# Reshaping a nanobody against a histidine kinase

The surface this nanobody covers is mostly β-sheet, bordered by loops and part of a helix, and it mixes small side chains with charged ones. It belongs to a histidine kinase from Actinomycetes. No binding was measured, and every structure and outcome here is a computer prediction.

Target sequence: MSWTFGRVVRERRAQAARSARRLADQAVSDERLRIARELHDVVAHSMSLIAVKAGVAVHVASARPDEALDALRVIETTSRSSLAEMRHLLGVLRTDTDLGPAPGLADLTALADRAAMAGVHVDLETDAPSLPEGVALSVYRIVQEAVTNVVKHAAPARCRVRVRADELRVRIDVTDDGPGVRVLPGGDGHGLVGMRERVMMYGGDFTAGPRSTGGFAVSADFPYEP

Starting nanobody: QVQLVESGGGLVQAGGSLRLSCAASGRTFSIHLMGWFRQAPGKEREFVAVVNWGSGRTDYAHSVKGRFTISRDNAKNTVYLQMNSLKPEDTAVYYCAVLEAGSSYYEFDYWGQGTQVTVSS

Backbone model:
Amino acid sequence: MSWTFGRVVRERRAQAARSARRLADQAVSDERLRIARELHDVVAHSMSLIAVKAGVAVHVASARPDEALDALRVIETTSRSSLAEMRHLLGVLRTDTDLGPAPGLADLTALADRAAMAGVHVDLETDAPSLPEGVALSVYRIVQEAVTNVVKHAAPARCRVRVRADELRVRIDVTDDGPGVRVLPGGDGHGLVGMRERVMMYGGDFTAGPRSTGGFAVSADFPYEP
Amino acid sequence: QVQLVESGGGLVQAGGSLRLSCAASGRTFSIHLMGWFRQAPGKEREFVAVVNWGSGRTDYAHSVKGRFTISRDNAKNTVYLQMNSLKPEDTAVYYCAVLEAGSSYYEFDYWGQGTQVTVSS
């Protein structure tokens, strides 16, 4: 069957492209603020717990040395976990001015490699020009969340990731061969909501759910300005 | 397998109205795009209207814009085409089509068998 619908859709959309540039710039700024808030939350939580356990250790040190040691073990574990989390977050906070660029399309290969370690084989296809940094970050985050859902709900599985873009629009399709019915009403759908909101901020279209041939699919399509 | 069932076609006088519906049924699946095409005798199938399932955005062929309205009921996997101010040139077999999530954006996966719309002058 021959299909002409896609040509009609492509012809119309220069207006949306200017709005997409503003949203892409905002997306980079928002990501930096989100990570800064996560850093603050890790530090604040860690310091609060360390202060409480240090107080316990000092209080019982002479009378109950086993309880003091247990408190110190909590401090050690908390400190180590917090430093690891901070190190991870600082790697993502790198900027094009100081620490390097935000994640982009080139980083999808590393994402696929990590998914393979978790039992999900990712067939990655990208066919896109150079994208603005904020658009590339948004694409990365959508793919990351979609693949994380495959790891969480379908592993072991095979997953196909396709990212295609022209000068006006980006398309993202992620499909897997796992269970098709995966997100229930009131279930763990927070990642899907976040992906949808990100796409809708660009004025795009988002669909996620089971496929007729089995498995789960995420489809996103949105305009952008080069 | 997915099946598309159109209904609501028929004979109507010029200036009249019809409402088509199309329900998608079968295995559980996720619609990305759903819409309508038509084919008059001796002519190629042409685009009429489409709705983006997630956002609700619609698009229309120029020949029907302002006269036809597409709408959806996500709970029923059903799309509707309200056709007003019908003209004899709207006479055609109307086909429902679905593009599934994860499929090619420009190639519809499933098609209905069609419903005849005839507009007499």

Numbering runs sequentially along each chain rather than following an antibody scheme. The binder's CDR1 lies along target residues Thr207 to Ser212, CDR2 surrounds target Asp205, and CDR3 reaches across the sheet. Each round mutates the template, meaning the best design so far, and is judged against it.

## Round 1: p.Thr28Ile

p.Thr28Ile leaves the nanobody a much weaker predicted binder. In the template, CDR1 residue Thr28 rests against target Pro210. Isoleucine keeps the branched shape but replaces the hydroxyl with a larger, nonpolar group. The variant has no reliable placement on the target, so whether bulk or lost polarity matters is unclear.

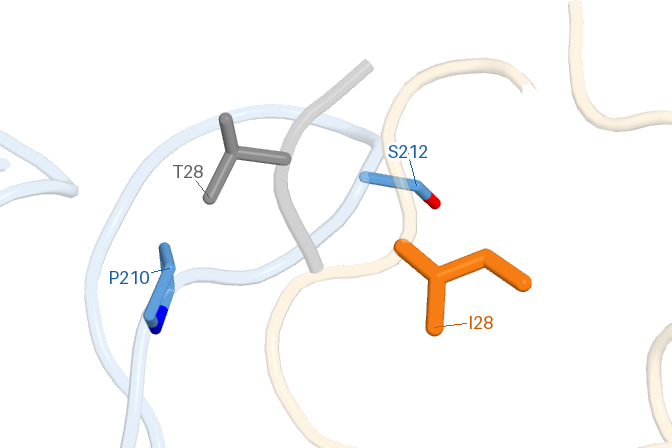
p.Thr28Ile overlaid on the template's pose near target Pro210 and Ser212, with the old side chain gray, the new one orange and target residues blue. In every panel, a dashed line is a polar contact in that particular model; some don't hold up in repeat predictions, and the text doesn't count them.

## Round 2: p.Arg27Asn + p.Ser30Gln + p.Ser55Asp + p.Ser104Tyr

Owing to these four mutations, the modelled complex weakens sharply, and no dependable pose emerges. In the template's CDR1, Arg27 and Ser30 hydrogen-bond to the target backbone at Ser212 and Pro210, respectively, while Ser104 in CDR3 has no lasting contact. CDR2 residue Ser55 touches target Met200 and hydrogen-bonds to Asp205. An aspartate there could repel Asp205, though no single mutation can be blamed.

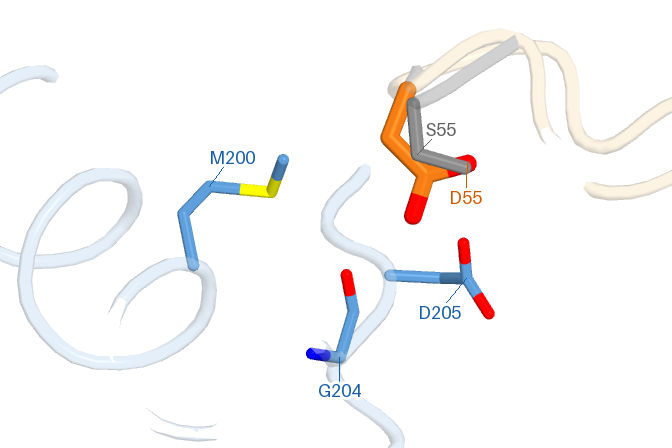
p.Ser55Asp overlaid on the template's pose, with target Met200, Gly204 and Asp205.

## Round 3: p.Ser30Arg

Taken on its own, p.Ser30Arg appears to strongly disfavor binding in the prediction. Binder Ser30 sits against target Gly209 and pairs backbone to backbone with Pro210. Such a close approach probably leaves little room for a long, charged side chain, and the arginine variant cannot be placed with confidence.

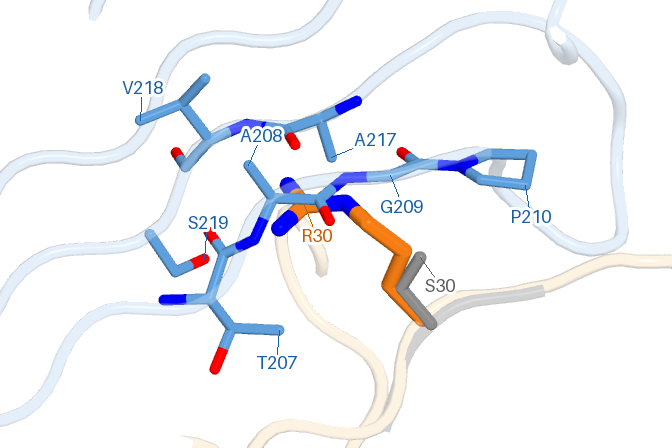
p.Ser30Arg overlaid on the template's pose, with target residues including Gly209 and Pro210.

## Round 4: p.Thr28Ile + p.Ser103Ile + p.Glu107Ile + p.Phe108Val

According to the calculation, this set appears to compromise binding severely. In the template's CDR3, Ser103 grazes target Arg171 and Asp173, Glu107 brushes Trp3, and Phe108 leans on that same tryptophan. All become branched and aliphatic, and the pose turns uncertain. Since p.Thr28Ile was already damaging alone, little can be concluded about the other three.

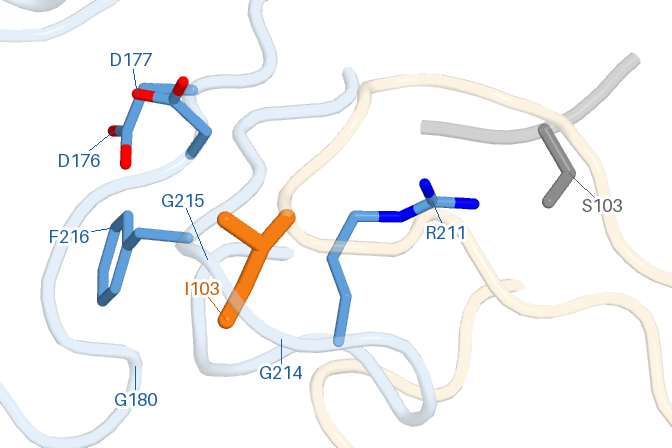
p.Ser103Ile overlaid on the template's pose, with target residues including Asp176, Asp177 and Arg211.

## Round 5: p.Ile31Pro + p.Asp59Glu + p.Gly102Tyr + p.Tyr110Phe

Binding is modelled for this combination, which hurts it badly and yields no trustworthy pose. In the template, Ile31 skims target Thr207, Asp59 forms a salt bridge with Arg12, and Tyr110 hydrogen-bonds to Ser212. The backbone of binder Gly102 bonds to target Arg160 and Ser219. Tyrosine could crowd that close contact, proline could distort CDR1, and phenylalanine lacks a hydroxyl, but these effects cannot be separated.

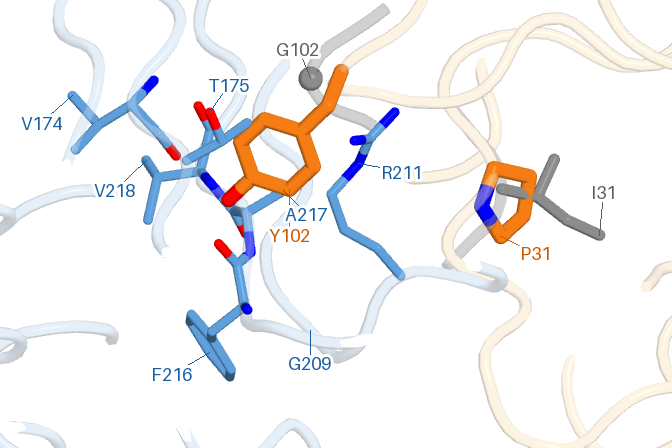
p.Gly102Tyr and p.Ile31Pro overlaid on the template's pose, with target residues including Thr175, Gly209 and Ala217.

## Round 6: p.Arg27Ser + p.Phe29Tyr + p.Ala101Pro + p.Phe108Pro

In comparison to the template, the binder carrying these mutations shows a large loss of predicted affinity. Binder Arg27 and Phe29 originally meet target Ser212, Ala101 lies on Thr207, and Phe108 on Trp3. The variant finds no convincing position. Proline restricts the backbone and removes an amide hydrogen, so two in CDR3 may deform the loop, although the CDR1 mutations could also contribute.

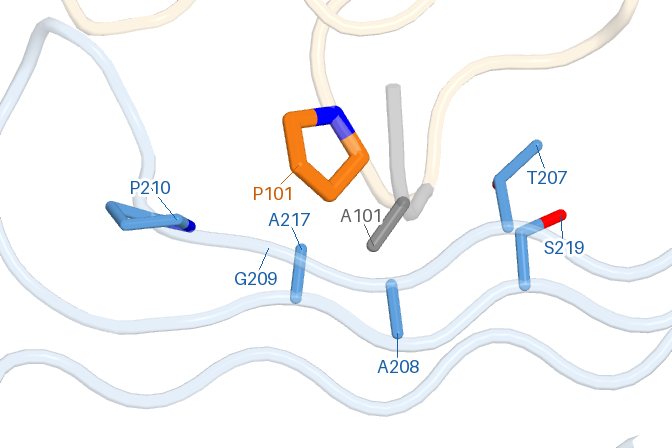
p.Ala101Pro, with target residues including Thr207, Ala217 and Ser219.

## Round 7: p.Ser30Leu

p.Ser30Leu leaves the nanobody a far weaker binder in the model, without a credible pose. Leucine is uncharged, yet it fares as poorly as arginine. This suggests that size, more than charge, limits what fits beside target Gly209 and Pro210.

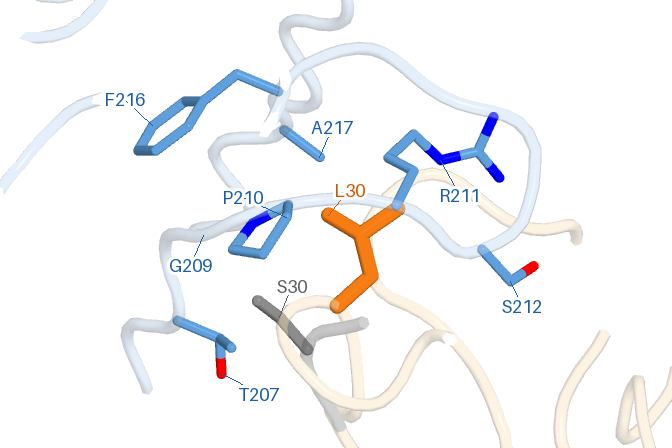
p.Ser30Leu overlaid on the template's pose, with target residues including Gly209, Pro210 and Arg211.

## Round 8: p.Ser30Thr

Owing to p.Ser30Thr, the predicted complex strengthens. Binder Thr30 retains serine's packing on target Gly209 and its hydrogen bonds to the Pro210 backbone. Threonine keeps the hydroxyl and adds just one methyl group, which may fill the space or steady the loop where larger residues do not fit.

The contacts themselves do not explain the gain. In fact, binder Ala101, Tyr105 and Phe108 lose their packing on target Thr207, Arg171 and Trp3, respectively. This variant becomes the template.

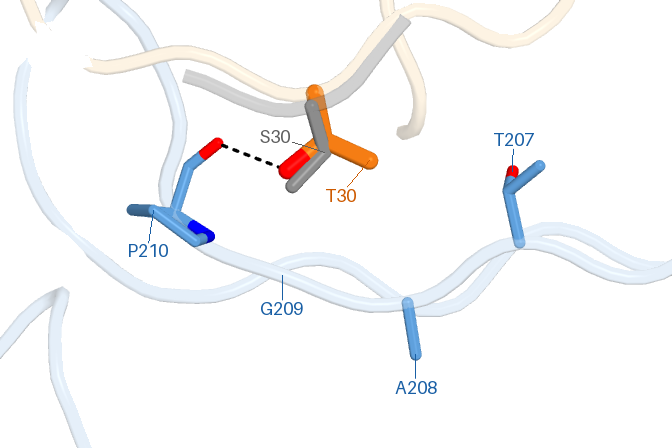
p.Ser30Thr, with target Thr207, Ala208, Gly209 and Pro210.

## Round 9: p.Ala101Thr

Taken on its own, p.Ala101Thr appears to favor binding in the model. In the current template, CDR3 residue Ala101 offers only a backbone hydrogen bond to target Arg211. Thr101 instead hydrogen-bonds to target Thr207 and nestles against Thr207, Ala217, Val218 and Ser219. A hydroxyl paired with a methyl plausibly suits this partly polar patch of sheet.

The pose also shifts, and binder Tyr105 gains contact with target Phe5 and Arg171, so the benefit may extend beyond one side chain. The template now carries Thr30 and Thr101.

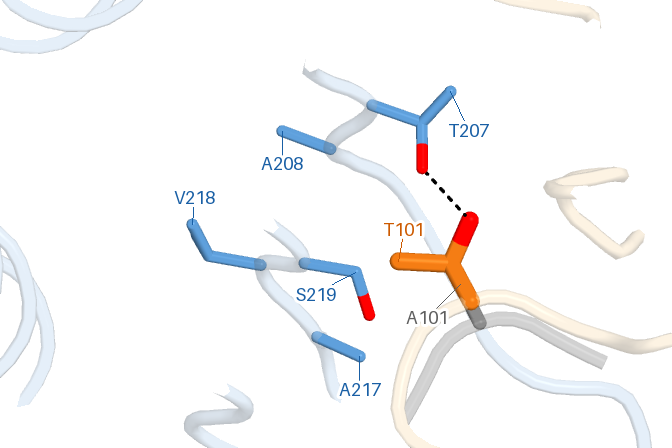
p.Ala101Thr, with target Thr207, Ala208, Ala217, Val218 and Ser219.

## Round 10: p.Asp59Tyr + p.Glu100Gln + p.Thr101Val + p.Gly102Asn

According to the calculation, this set appears to compromise binding heavily, leaving the pose unresolved. Binder Asp59 no longer has a stable partner in the template, but the other three do. Glutamine removes the charge behind Glu100's salt bridge with target Arg211, and valine removes the Thr101 hydroxyl beside Thr207. Asparagine adds bulk where Gly102 bonds to target Ser219. Any of these could contribute.

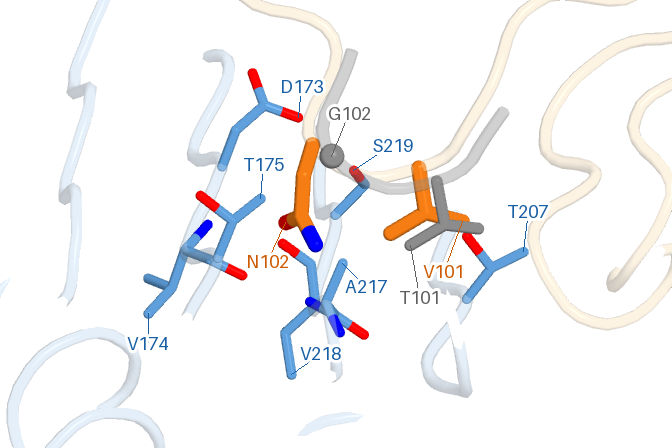
p.Thr101Val and p.Gly102Asn overlaid on the template's pose, with target residues including Thr207, Ala217 and Ser219.

## Round 11: p.Ser104Gly

Binding is modelled for p.Ser104Gly, which hurts it greatly. Binder Ser104 only grazes target Arg164, so its contacts hardly explain why the variant has no reliable pose. Glycine's flexibility may unsettle CDR3 in this particular sequence.

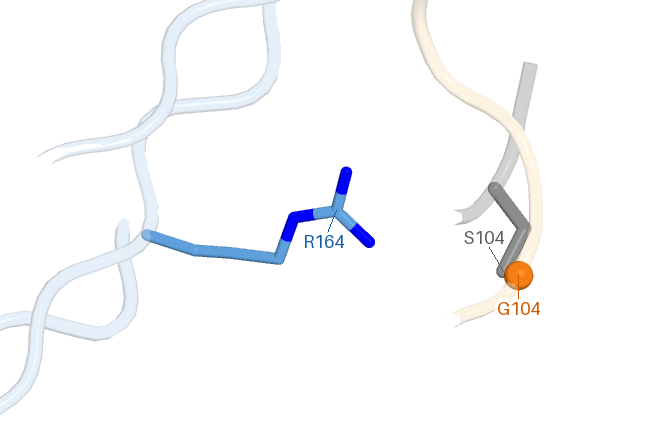
p.Ser104Gly overlaid on the template's pose, with target Arg164.

## Round 12: p.Ser103Leu

In comparison to the template, the binder carrying p.Ser103Leu shows a steep loss of predicted affinity. Binder Ser103 hydrogen-bonds through its backbone to target Arg171, whereas Leu103 makes no persistent contact. Binder Tyr105 also loses its hold on target Phe5. Because the lost bond involves the backbone, the larger, hydrophobic side chain probably acts by displacing the loop.

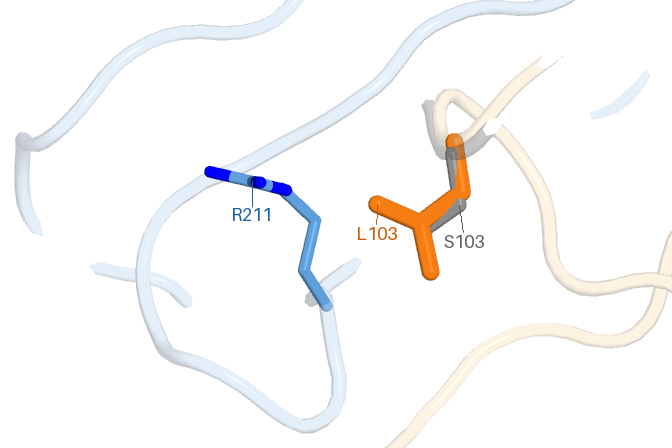
p.Ser103Leu, with target Arg211.

## Round 13: p.Asp59Pro

p.Asp59Pro leaves the nanobody a much weaker predicted binder, with no dependable placement. Binder Asp59, at the end of CDR2, has no regular target contact in the template, so a lost interaction cannot account for this. Proline may instead disturb the backbone supporting the loop.

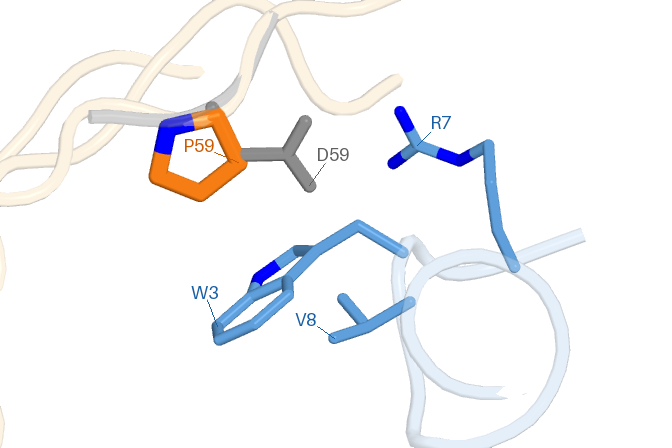
p.Asp59Pro overlaid on the template's pose, with target Trp3, Arg7 and Val8.

## Round 14: p.Leu33Trp + p.Ser104Gly + p.Tyr106Gly + p.Tyr110Trp

Owing to these four mutations, the modelled complex strengthens. In CDR1, Leu33 has no sustained contact, whereas the broad ring of Trp33 reaches target Asp205. Binder Arg57 also gains packing on that aspartate. In CDR3, Gly104 brushes target Arg162 and Asp173 instead of Arg164, Gly106 gives up tyrosine's light touch on Arg164, and Trp110 merely grazes Ser212, to which Tyr110 hydrogen-bonds. The bonds from binder Arg27 to target Ser212 and from binder Ser103 to target Arg171 disappear.

Enclosing Asp205 more fully is a plausible benefit, but no variant isolates Trp33. Notably, p.Ser104Gly was harmful alone, so its effect seems to depend on the accompanying mutations. All four are carried forward.

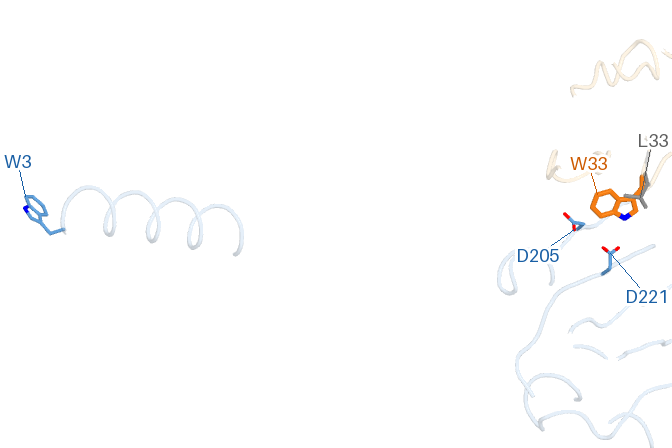
p.Leu33Trp, with target Trp3, Asp205 and Asp221.

## The final design

The best design overall carries p.Ser30Thr + p.Leu33Trp + p.Ala101Thr + p.Ser104Gly + p.Tyr106Gly + p.Tyr110Trp. It is predicted to bind far better than the starting nanobody, with a confidently modelled interface.

Final sequence: QVQLVESGGGLVQAGGSLRLSCAASGRTFTIHWMGWFRQAPGKEREFVAVVNWGSGRTDYAHSVKGRFTISRDNAKNTVYLQMNSLKPEDTAVYYCAVLETGSGYGEFDWWGQGTQVTVSS

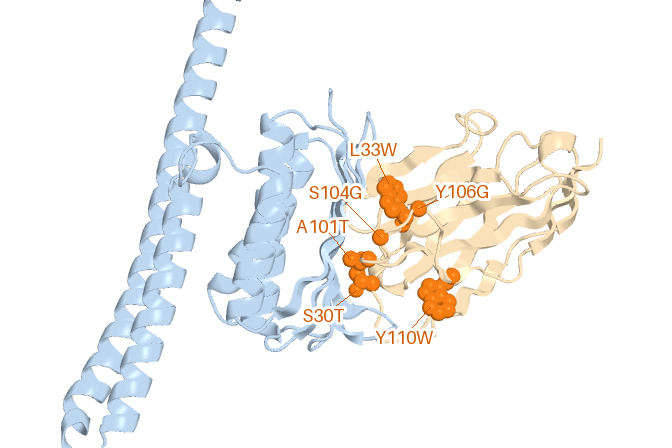
The whole final complex, with the target pale blue, the binder pale orange and side chains that differ from the start as orange spheres.

## What this target wants from a binder

The predictions favor small, hydroxyl-bearing side chains where the binder presses against the sheet. Threonine is the best residue tried both at binder position 30, beside target Gly209 and Pro210, and at 101, over target Thr207 and Ala217 to Ser219.

Around these, the favored design keeps a polar network. Binder His32 hydrogen-bonds to target Thr207 and Asp221, while binder Thr28, Phe29 and Glu100 gather at target Ser212. The backbones of binder Gly102 and Ser103 bond to target Ser219 and Arg162, respectively. Target Asp205 is enclosed by binder Trp33, Asn52, the hydroxyl of Ser55 and the positive charge of Arg57.

The predictions disfavor bulky residues at binder position 30, isoleucine at 28, leucine at 103 and proline at 59. Glycine at 104 is tolerated only alongside the mutations at 33, 106 and 110, so these are best kept as a set.